Side-chain substitutions in a minibinder against an isochorismatase-like domain-containing protein

The binder covers a patch of strands, flanking helices and loops on its target, an isochorismatase-like domain-containing protein. This surface mixes nonpolar, polar and charged side chains. All structures and outcomes here are computed, by predicting each complex and scoring its interface, and none is measured.

Target sequence: MLMRSDHSTLLLIDIQEKLIPAIAHGQDVVSQCVTLGTIAALLNVPVLATEQMPEKLGFNLKAVKELCHSTLTKHHFDACSDGLVEALPEGRPHIVIAGCETHVCVMQTALSLIDAGYSLWVVADATGSRKEFDRDVALDRLREGGAQIVTVEMVAFEWLRHCKKTAFKDLQRLIK

Starting binder, 64 residues: MKTFDSIEEMVEYLKSLSKEELEETAKRRLEVYSSFGKPANIELNYGGVPISKEEFEEIVKKLQ

Structure prediction before any mutation:
């Protein structure tokens, strides 16, 4: 099924000061997460970010921290073990997840959210691991576990398809 | 649907629409904050995108 902006919450997992330097293509991951979070904010999609042990890994990068609506501090890899489901907005069954590490916090959180009954989209080009192979294997496991694997562009255009802003009504009238 | 050559073009277009409707944008942002659960380990970040913290705070004052 296609995601809808009015059913979605964006999760940005652990885009932290001391973790990102170790991530393969980490600056590209940050750039894509910023793009994704900016689009979400502009479409009023809730953006929740996590911070794993910020006393050790630092805070989320400023560019991410500033664009998110809320930040959950966690000490488990699976954010659901630290109250993620309680923190999530009600009535939004679509979860779009990105961040680090693909094969650890992202994967464990996404699989737990699937078990909790959410529909999951993992944004492949906005995820990263220290080793690219770990990311690739995790994406395969996530797909087998019931997640949809997507790109930032796919998310952007699926959300834009269904938007309730007044200007989008005018835009729809101008294009066919 | 309007066609964009890149995501960057789409983002700039959406930003221009949001600035035209600052009060409505702030109201929608308030709705988003109220939608989150509030466990003890959550922090809310007021302001930023699409409107600045200063713009958001001014509009919230007017709504009270």
């Amino acid at each position: 099924m296609l995601m809808r902006s009015d059913h979605s919450t964006l999760l940005l997992i652990d885009i932290q000061e001391k973790l990102i330097p170790a991530i393969a293509h980490g600056q590209d991951v940050v750039s894509q997460c910023v793009t994704l979070g900016t689009i979400a904010a502009l479409l009023n999609v809730p953006v929740l970010a996590t911070e794993q042990m910020p006393e050790k890994l630092g805070f989320n990068l400023k560019a991410v921290k500033e664009l998110c609506h809320s930040t959950l501090t966690k000490h488990h890899f699976d954010a659901c073990s630290d109250g993620l489901v309680e923190a999530l907005p009600e009535g939004r069954p679509h979860i779009v997840i990105a961040g680090c590490e693909t094969h650890v916090c992202v994967m464990q959180t996404a699989l737990s959210l699937i078990d909790a009954g959410y529909s999951l989209w993992v944004v492949a080009d906005a995820t990263g691991s220290r080793k690219e192979f770990d990311r690739d294997v995790a994406l395969d496991r996530l797909r087998e576990g019931g997640a949809q694997i997507v790109t930032v562009e796919m998310v952007a255009f699926e959300w834009l398809r269904h938007c309730k802003k007044t200007a989008f009504k005018d835009l729809q009238r101008l294009i066919k | 649907m309007k066609t964009f050559d890149s995501i960057e073009e789409m983002v700039e277009y959406l930003k221009s629409l949001s600035k035209e409707e600052l009060e409505e944008t702030a109201k929608r942002r308030l709705e988003v904050y109220s939608s989150f659960g509030k466990p003890a380990n959550i922090e809310l970040n007021y302001g930023g995108v699409p409107i600045s913290k200063e713009e958001f705070e001014e509009i919230v004052k007017k709504l009270q």

Each mutant is made from and compared with the reference, the best design so far, which is initially the starting binder. Substitutions are always in the binder, and target residues are identified as such.

Q: How does K2P, in the binder's N-terminal loop, fare?

A: It comes out ahead in the prediction and becomes the reference. Lys2 only grazes target Leu171, and Pro2 has no consistent partner. The binder shifts on the target, and its Glu43 loses a salt bridge to target Lys65. Proline restricts the backbone and may favor the new placement, but no contact of its own explains the gain.

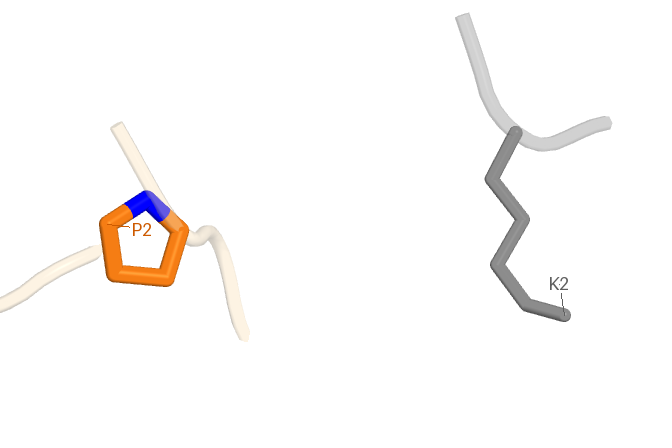
K2P, with the old binder overlaid on the new pose, the old side chain gray and the new orange; target residues, blue in other close-ups, are too distant to be drawn. The close-ups each come from a single predicted structure, whose polar contacts are dashed; the text follows the consensus of the predictions, so the two can differ.

Q: What does V32Y do in the second helix?

A: The mutant is a poorer predicted binder. Val32 rests against target His69, while tyrosine also reaches target Asn44 and Pro46, and the binder's Glu43 salt bridge returns. These added contacts do not explain the decline, though the bulky ring may fit awkwardly.

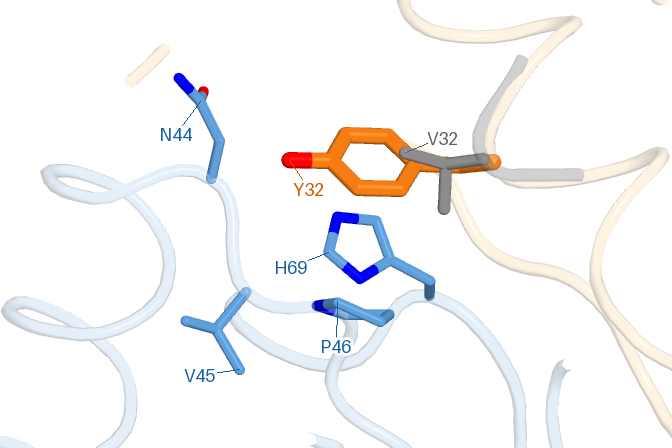
V32Y with target Asn44, Val45, Pro46 and His69.

Q: And Y33Q, one position along?

A: It is predicted to bind far worse. Tyr33 only brushes target His69, yet with glutamine the binder cannot be placed reliably. So light a contact hardly accounts for the loss, and the ring may instead support the binder's own packing.

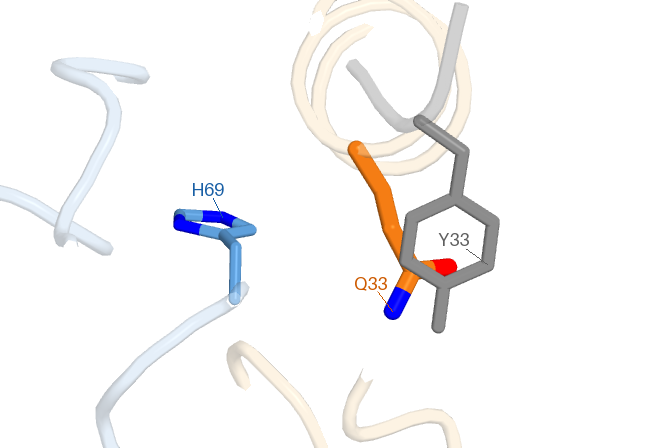
Y33Q beside target His69.

Q: How does Y33M compare with the reference?

A: The two are about level by the score, and Tyr33 stays. Methionine lies against target His69, and binder Arg29 gains a hydrogen bond to the backbone of target Cys68. Losses elsewhere include the salt bridge from binder Asp5 to target Lys62. A sizeable nonpolar side chain seems sufficient here, even without a ring.

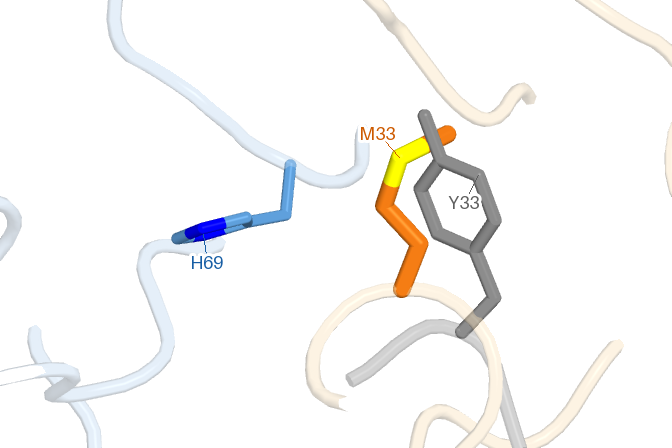
Y33M beside target His69.

Q: What follows from T3S in the N-terminal loop?

A: This substitution is expected to help and is carried forward. Thr3 sits against target Glu66, and serine keeps that contact while adding a hydrogen bond. Without threonine's methyl group, the hydroxyl may turn more easily toward the carboxylate.

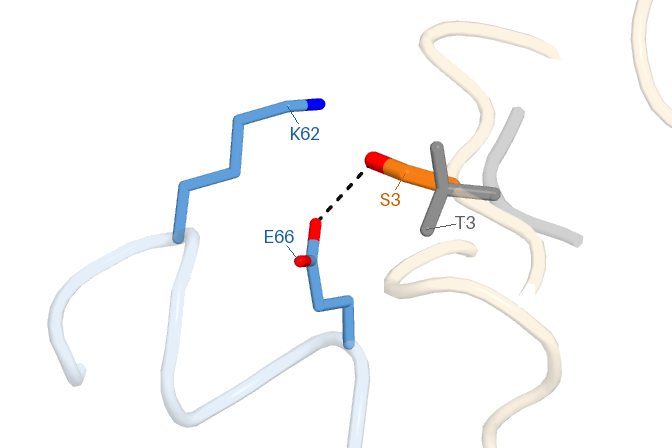
T3S with target Lys62 and Glu66.

Q: What is the effect of D5Y in the same loop?

A: The mutant is superior by the score and becomes the reference. Asp5 forms a salt bridge with target Lys62, whereas tyrosine packs against that lysine. Binder Glu43 also regains its salt bridge to target Lys65 and adds contacts with target Ser70 and Thr71. An exposed charge pair may be worth less than a ring covering lysine's hydrocarbon stem, although the Glu43 changes could contribute.

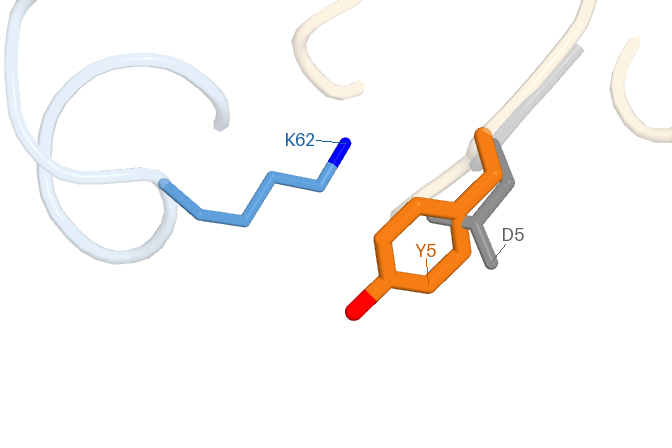
D5Y next to target Lys62.

Q: Where does the neighboring F4Q rank?

A: It comes out far behind in the prediction. Phe4 hydrogen-bonds to target Lys62 through its backbone, and the mutant has no dependable docked arrangement. Glutamine offers the same backbone groups, so the nonpolar ring probably matters for holding the loop in position.

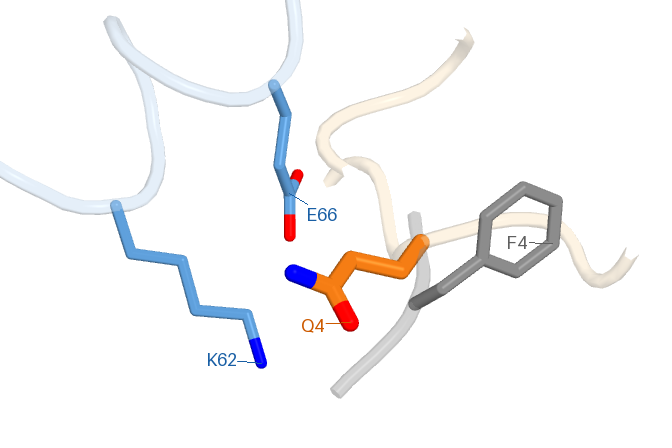
F4Q with target Lys62 and Glu66.

Q: What happens with R29A in the second helix?

A: This is a far poorer predicted binder. Arg29 makes only glancing contact with target His69, and alanine has no lasting contact. Binder Asn41 and Ile42 gain packing against target Leu72, but binder Glu43 and Asn45 lose hydrogen bonds to target Ser70 and Thr71, respectively. Arginine may therefore help indirectly to align the binder's strand.

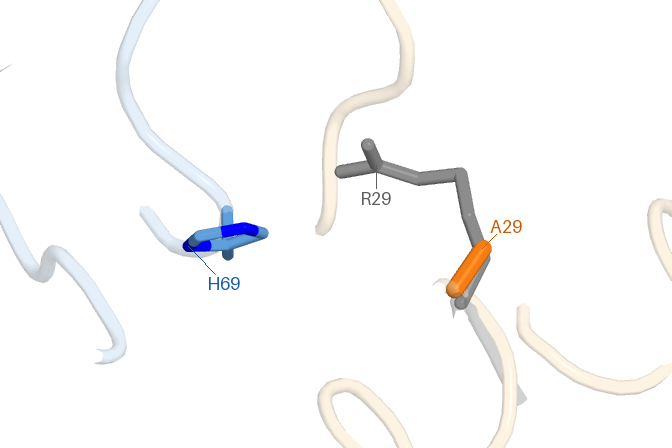
R29A near target His69.

Q: How does R28T, at the adjacent arginine, turn out?

A: Predicted binding is essentially unchanged, so the reference stands. Arg28 skims target Asn44, while threonine finds no regular partner, and binder Ile42 picks up target Leu72. Position 28 appears peripheral.

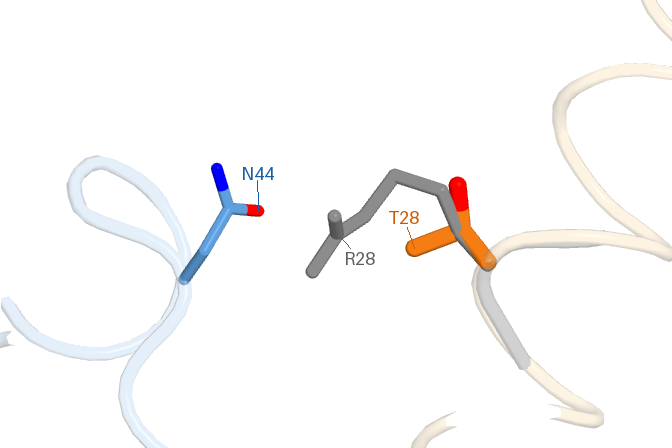
R28T near target Asn44.

Q: What does G48A do in the loop after the binder's strand?

A: It is expected to hurt greatly. Gly48 lies just within reach of target Lys62, Lys65 and Glu66, and with alanine the binder's placement becomes uncertain. There may be no room for a methyl group, or the loop may need backbone angles that favor glycine.

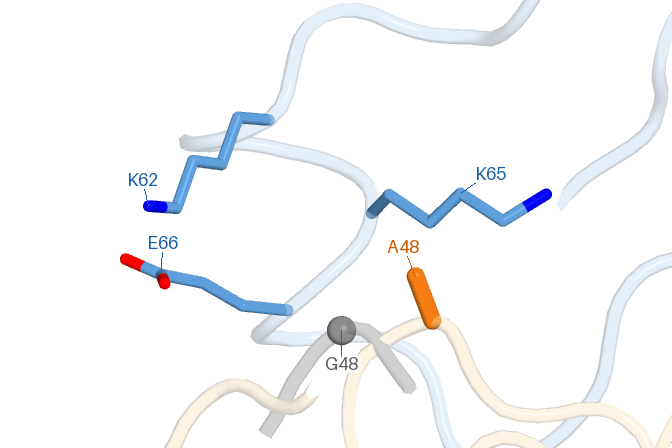
G48A with target Lys62, Lys65 and Glu66.

Q: What about S35I, at the end of the second helix?

A: The mutant is far inferior by the score. Ser35 lightly meets target Leu88, Pro89 and Glu90, whereas isoleucine yields no trustworthy model of the complex. A larger, branched side chain may crowd this target loop, and it also gives up serine's hydroxyl.

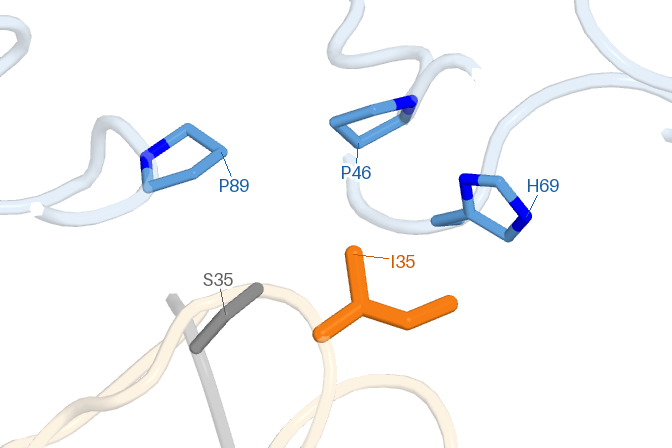
S35I with target Pro46, His69 and Pro89.

Q: How does I42L, in the binder's strand, perform?

A: It is predicted to bind better and joins the reference. Ile42 contacts target Ser70 and Ala87, and leucine keeps these while reaching target Leu48 and Leu72. Neighboring contacts rearrange, with both gains and losses. Moving the branch point away from the backbone seems to let the same volume fit this largely nonpolar patch more closely.

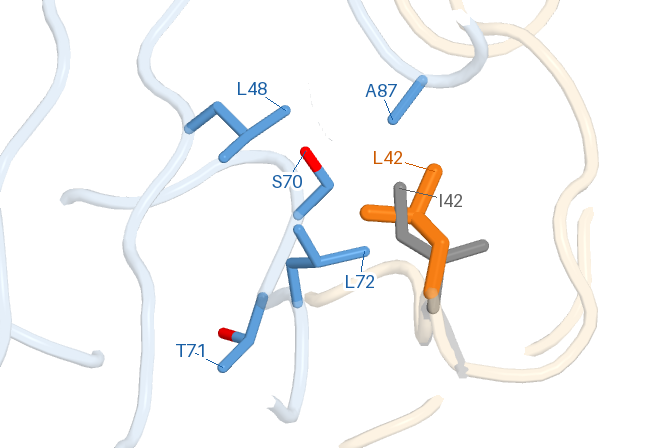
I42L among target Leu48, Ser70, Thr71, Leu72 and Ala87.

Q: What comes of N45L, just beyond that strand?

A: The prediction is roughly a tie, and Asn45 stays. Leucine keeps the backbone pairing with target His69 and the contact with target Ser70, but trades hydrogen bonds to target Thr71 for packing against target Lys65 and Cys68. The binder's Glu43 salt bridge also disappears. Nonpolar gains plausibly offset polar losses.

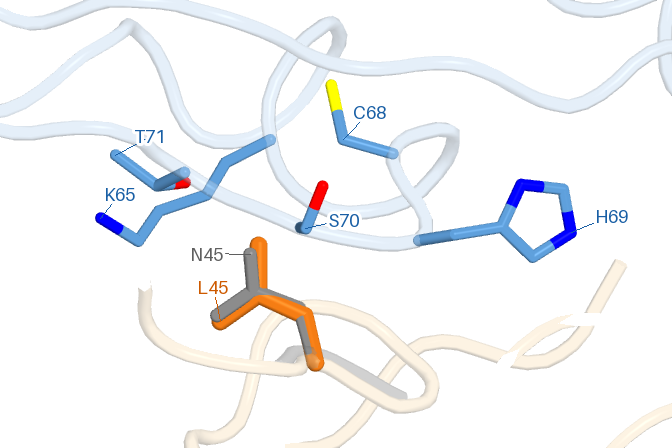
N45L with target Lys65, Cys68, His69, Ser70 and Thr71.

Q: Where does Y5F, which removes a hydroxyl, rank?

A: It scores about the same, leaving Tyr5 in place. Either ring lies against target Lys62, which suggests that the ring supplies the useful contact and the hydroxyl adds little.

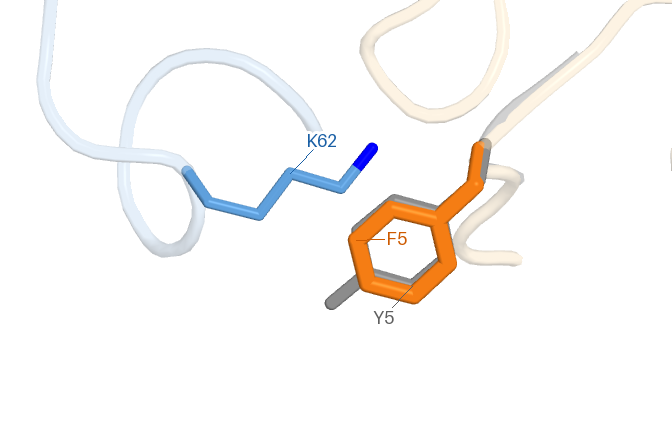
Y5F next to target Lys62.

Q: What is the result of G37D, in the loop after the second helix?

A: Predicted binding is much worse. Gly37 makes a backbone hydrogen bond with target Ala87. Aspartate loses it, resting on target Glu86 with its negative charge near target Glu90, and binder Leu42 parts from target Leu48. Charge repulsion and reduced backbone freedom are both plausible causes.

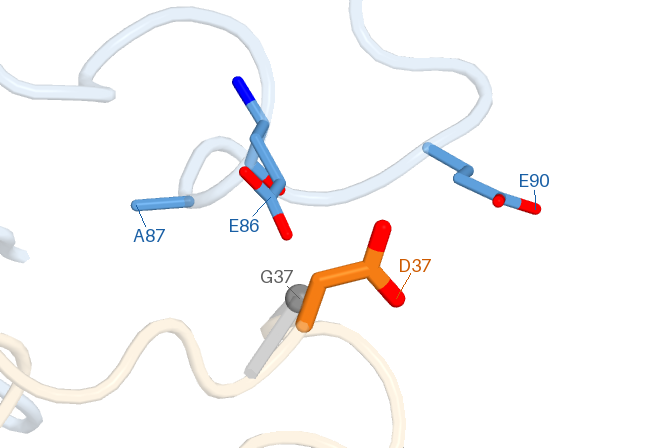
G37D with target Glu86, Ala87 and Glu90.

Q: How does R28S fare in the second helix?

A: It comes out about even in the prediction and is not kept. In the current reference Arg28 hydrogen-bonds to target Asn44, while serine makes no persistent contact. As with threonine, losing this interaction appears to cost little.

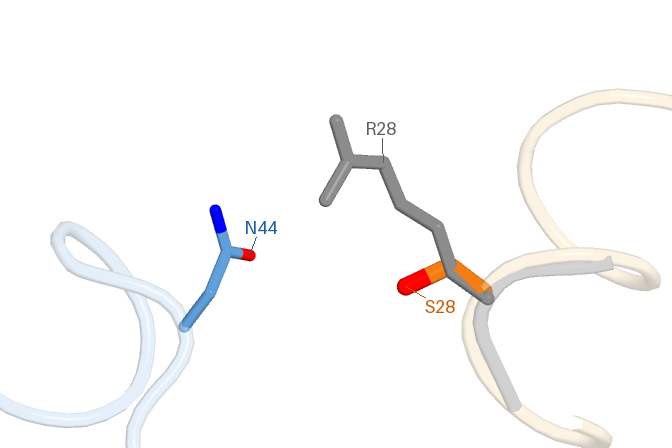
R28S near target Asn44.

Q: What does F36V do, just past that helix?

A: It falls far behind in the prediction. Phe36 spans target Leu48, His69, Ser70 and Pro89, whereas valine reaches only target Ala87 and Pro89. Binder Gly37 switches its backbone bond from target Ala87 to Glu86, and binder Leu42 loses target Leu48. Valine is probably too short to fill the site, letting the loop slip.

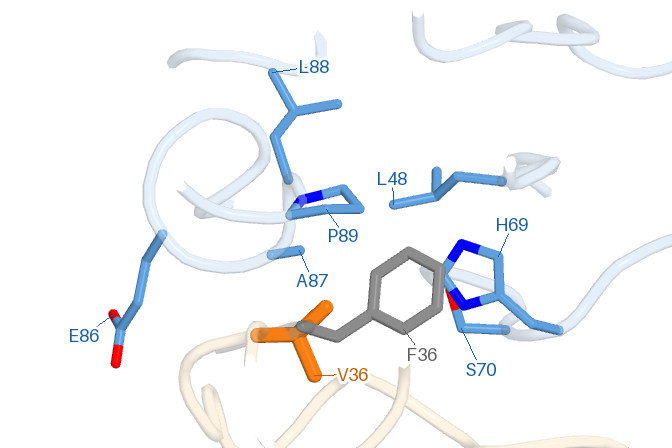
F36V with target Leu48, His69, Ser70, Ala87 and Pro89.

Q: What is the effect of Y33E in the second helix?

A: The mutant is a much poorer predicted binder. Tyrosine's faint contact with target His69 gives way to a complex with no reliable arrangement. Since glutamine also fares badly and methionine is tolerated, this position seems to need nonpolar bulk.

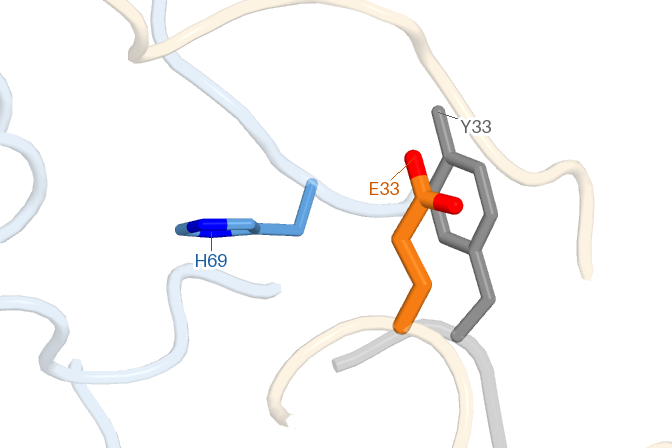
Y33E beside target His69.

The best design in the series is K2P/T3S/D5Y/I42L. It is predicted to bind far better than the starting binder, and its interface is modelled with confidence.

Final sequence: MPSFYSIEEMVEYLKSLSKEELEETAKRRLEVYSSFGKPANLELNYGGVPISKEEFEEIVKKLQ

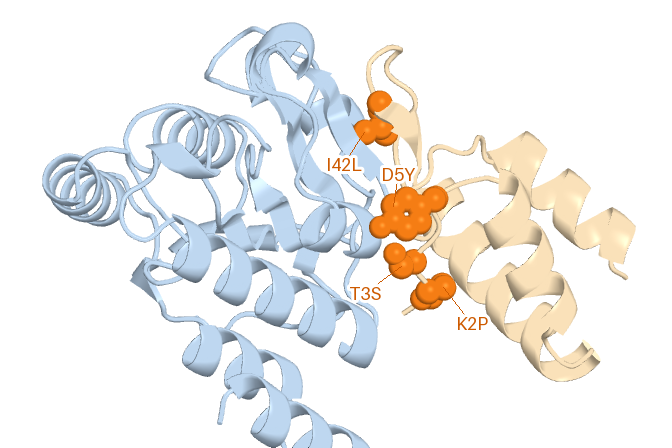
The final complex, with the target pale blue, the binder pale orange and side chains that differ from the start as orange spheres.

The predictions favor a binder that pairs its backbone at Asn41, Glu43 and Asn45 with target Thr73, Thr71 and His69, and covers the patch around target Leu48 with phenylalanine at position 36 and leucine at 42. In the N-terminal loop they favor proline at 2, serine at 3 bonding to target Glu66, phenylalanine at 4, and an aromatic ring at 5 against target Lys62.

They also favor keeping binder Arg29 and either tyrosine or methionine at 33, despite their modest direct contacts, while positions 28 and 45 tolerate the alternatives tried. The changes predicted to hurt, and so to avoid, are added bulk at 32 or 35, a small side chain at 29 or 36, glutamine at 4, glutamine or glutamate at 33, and replacing Gly48 with alanine or Gly37 with an acid beside the target's glutamates.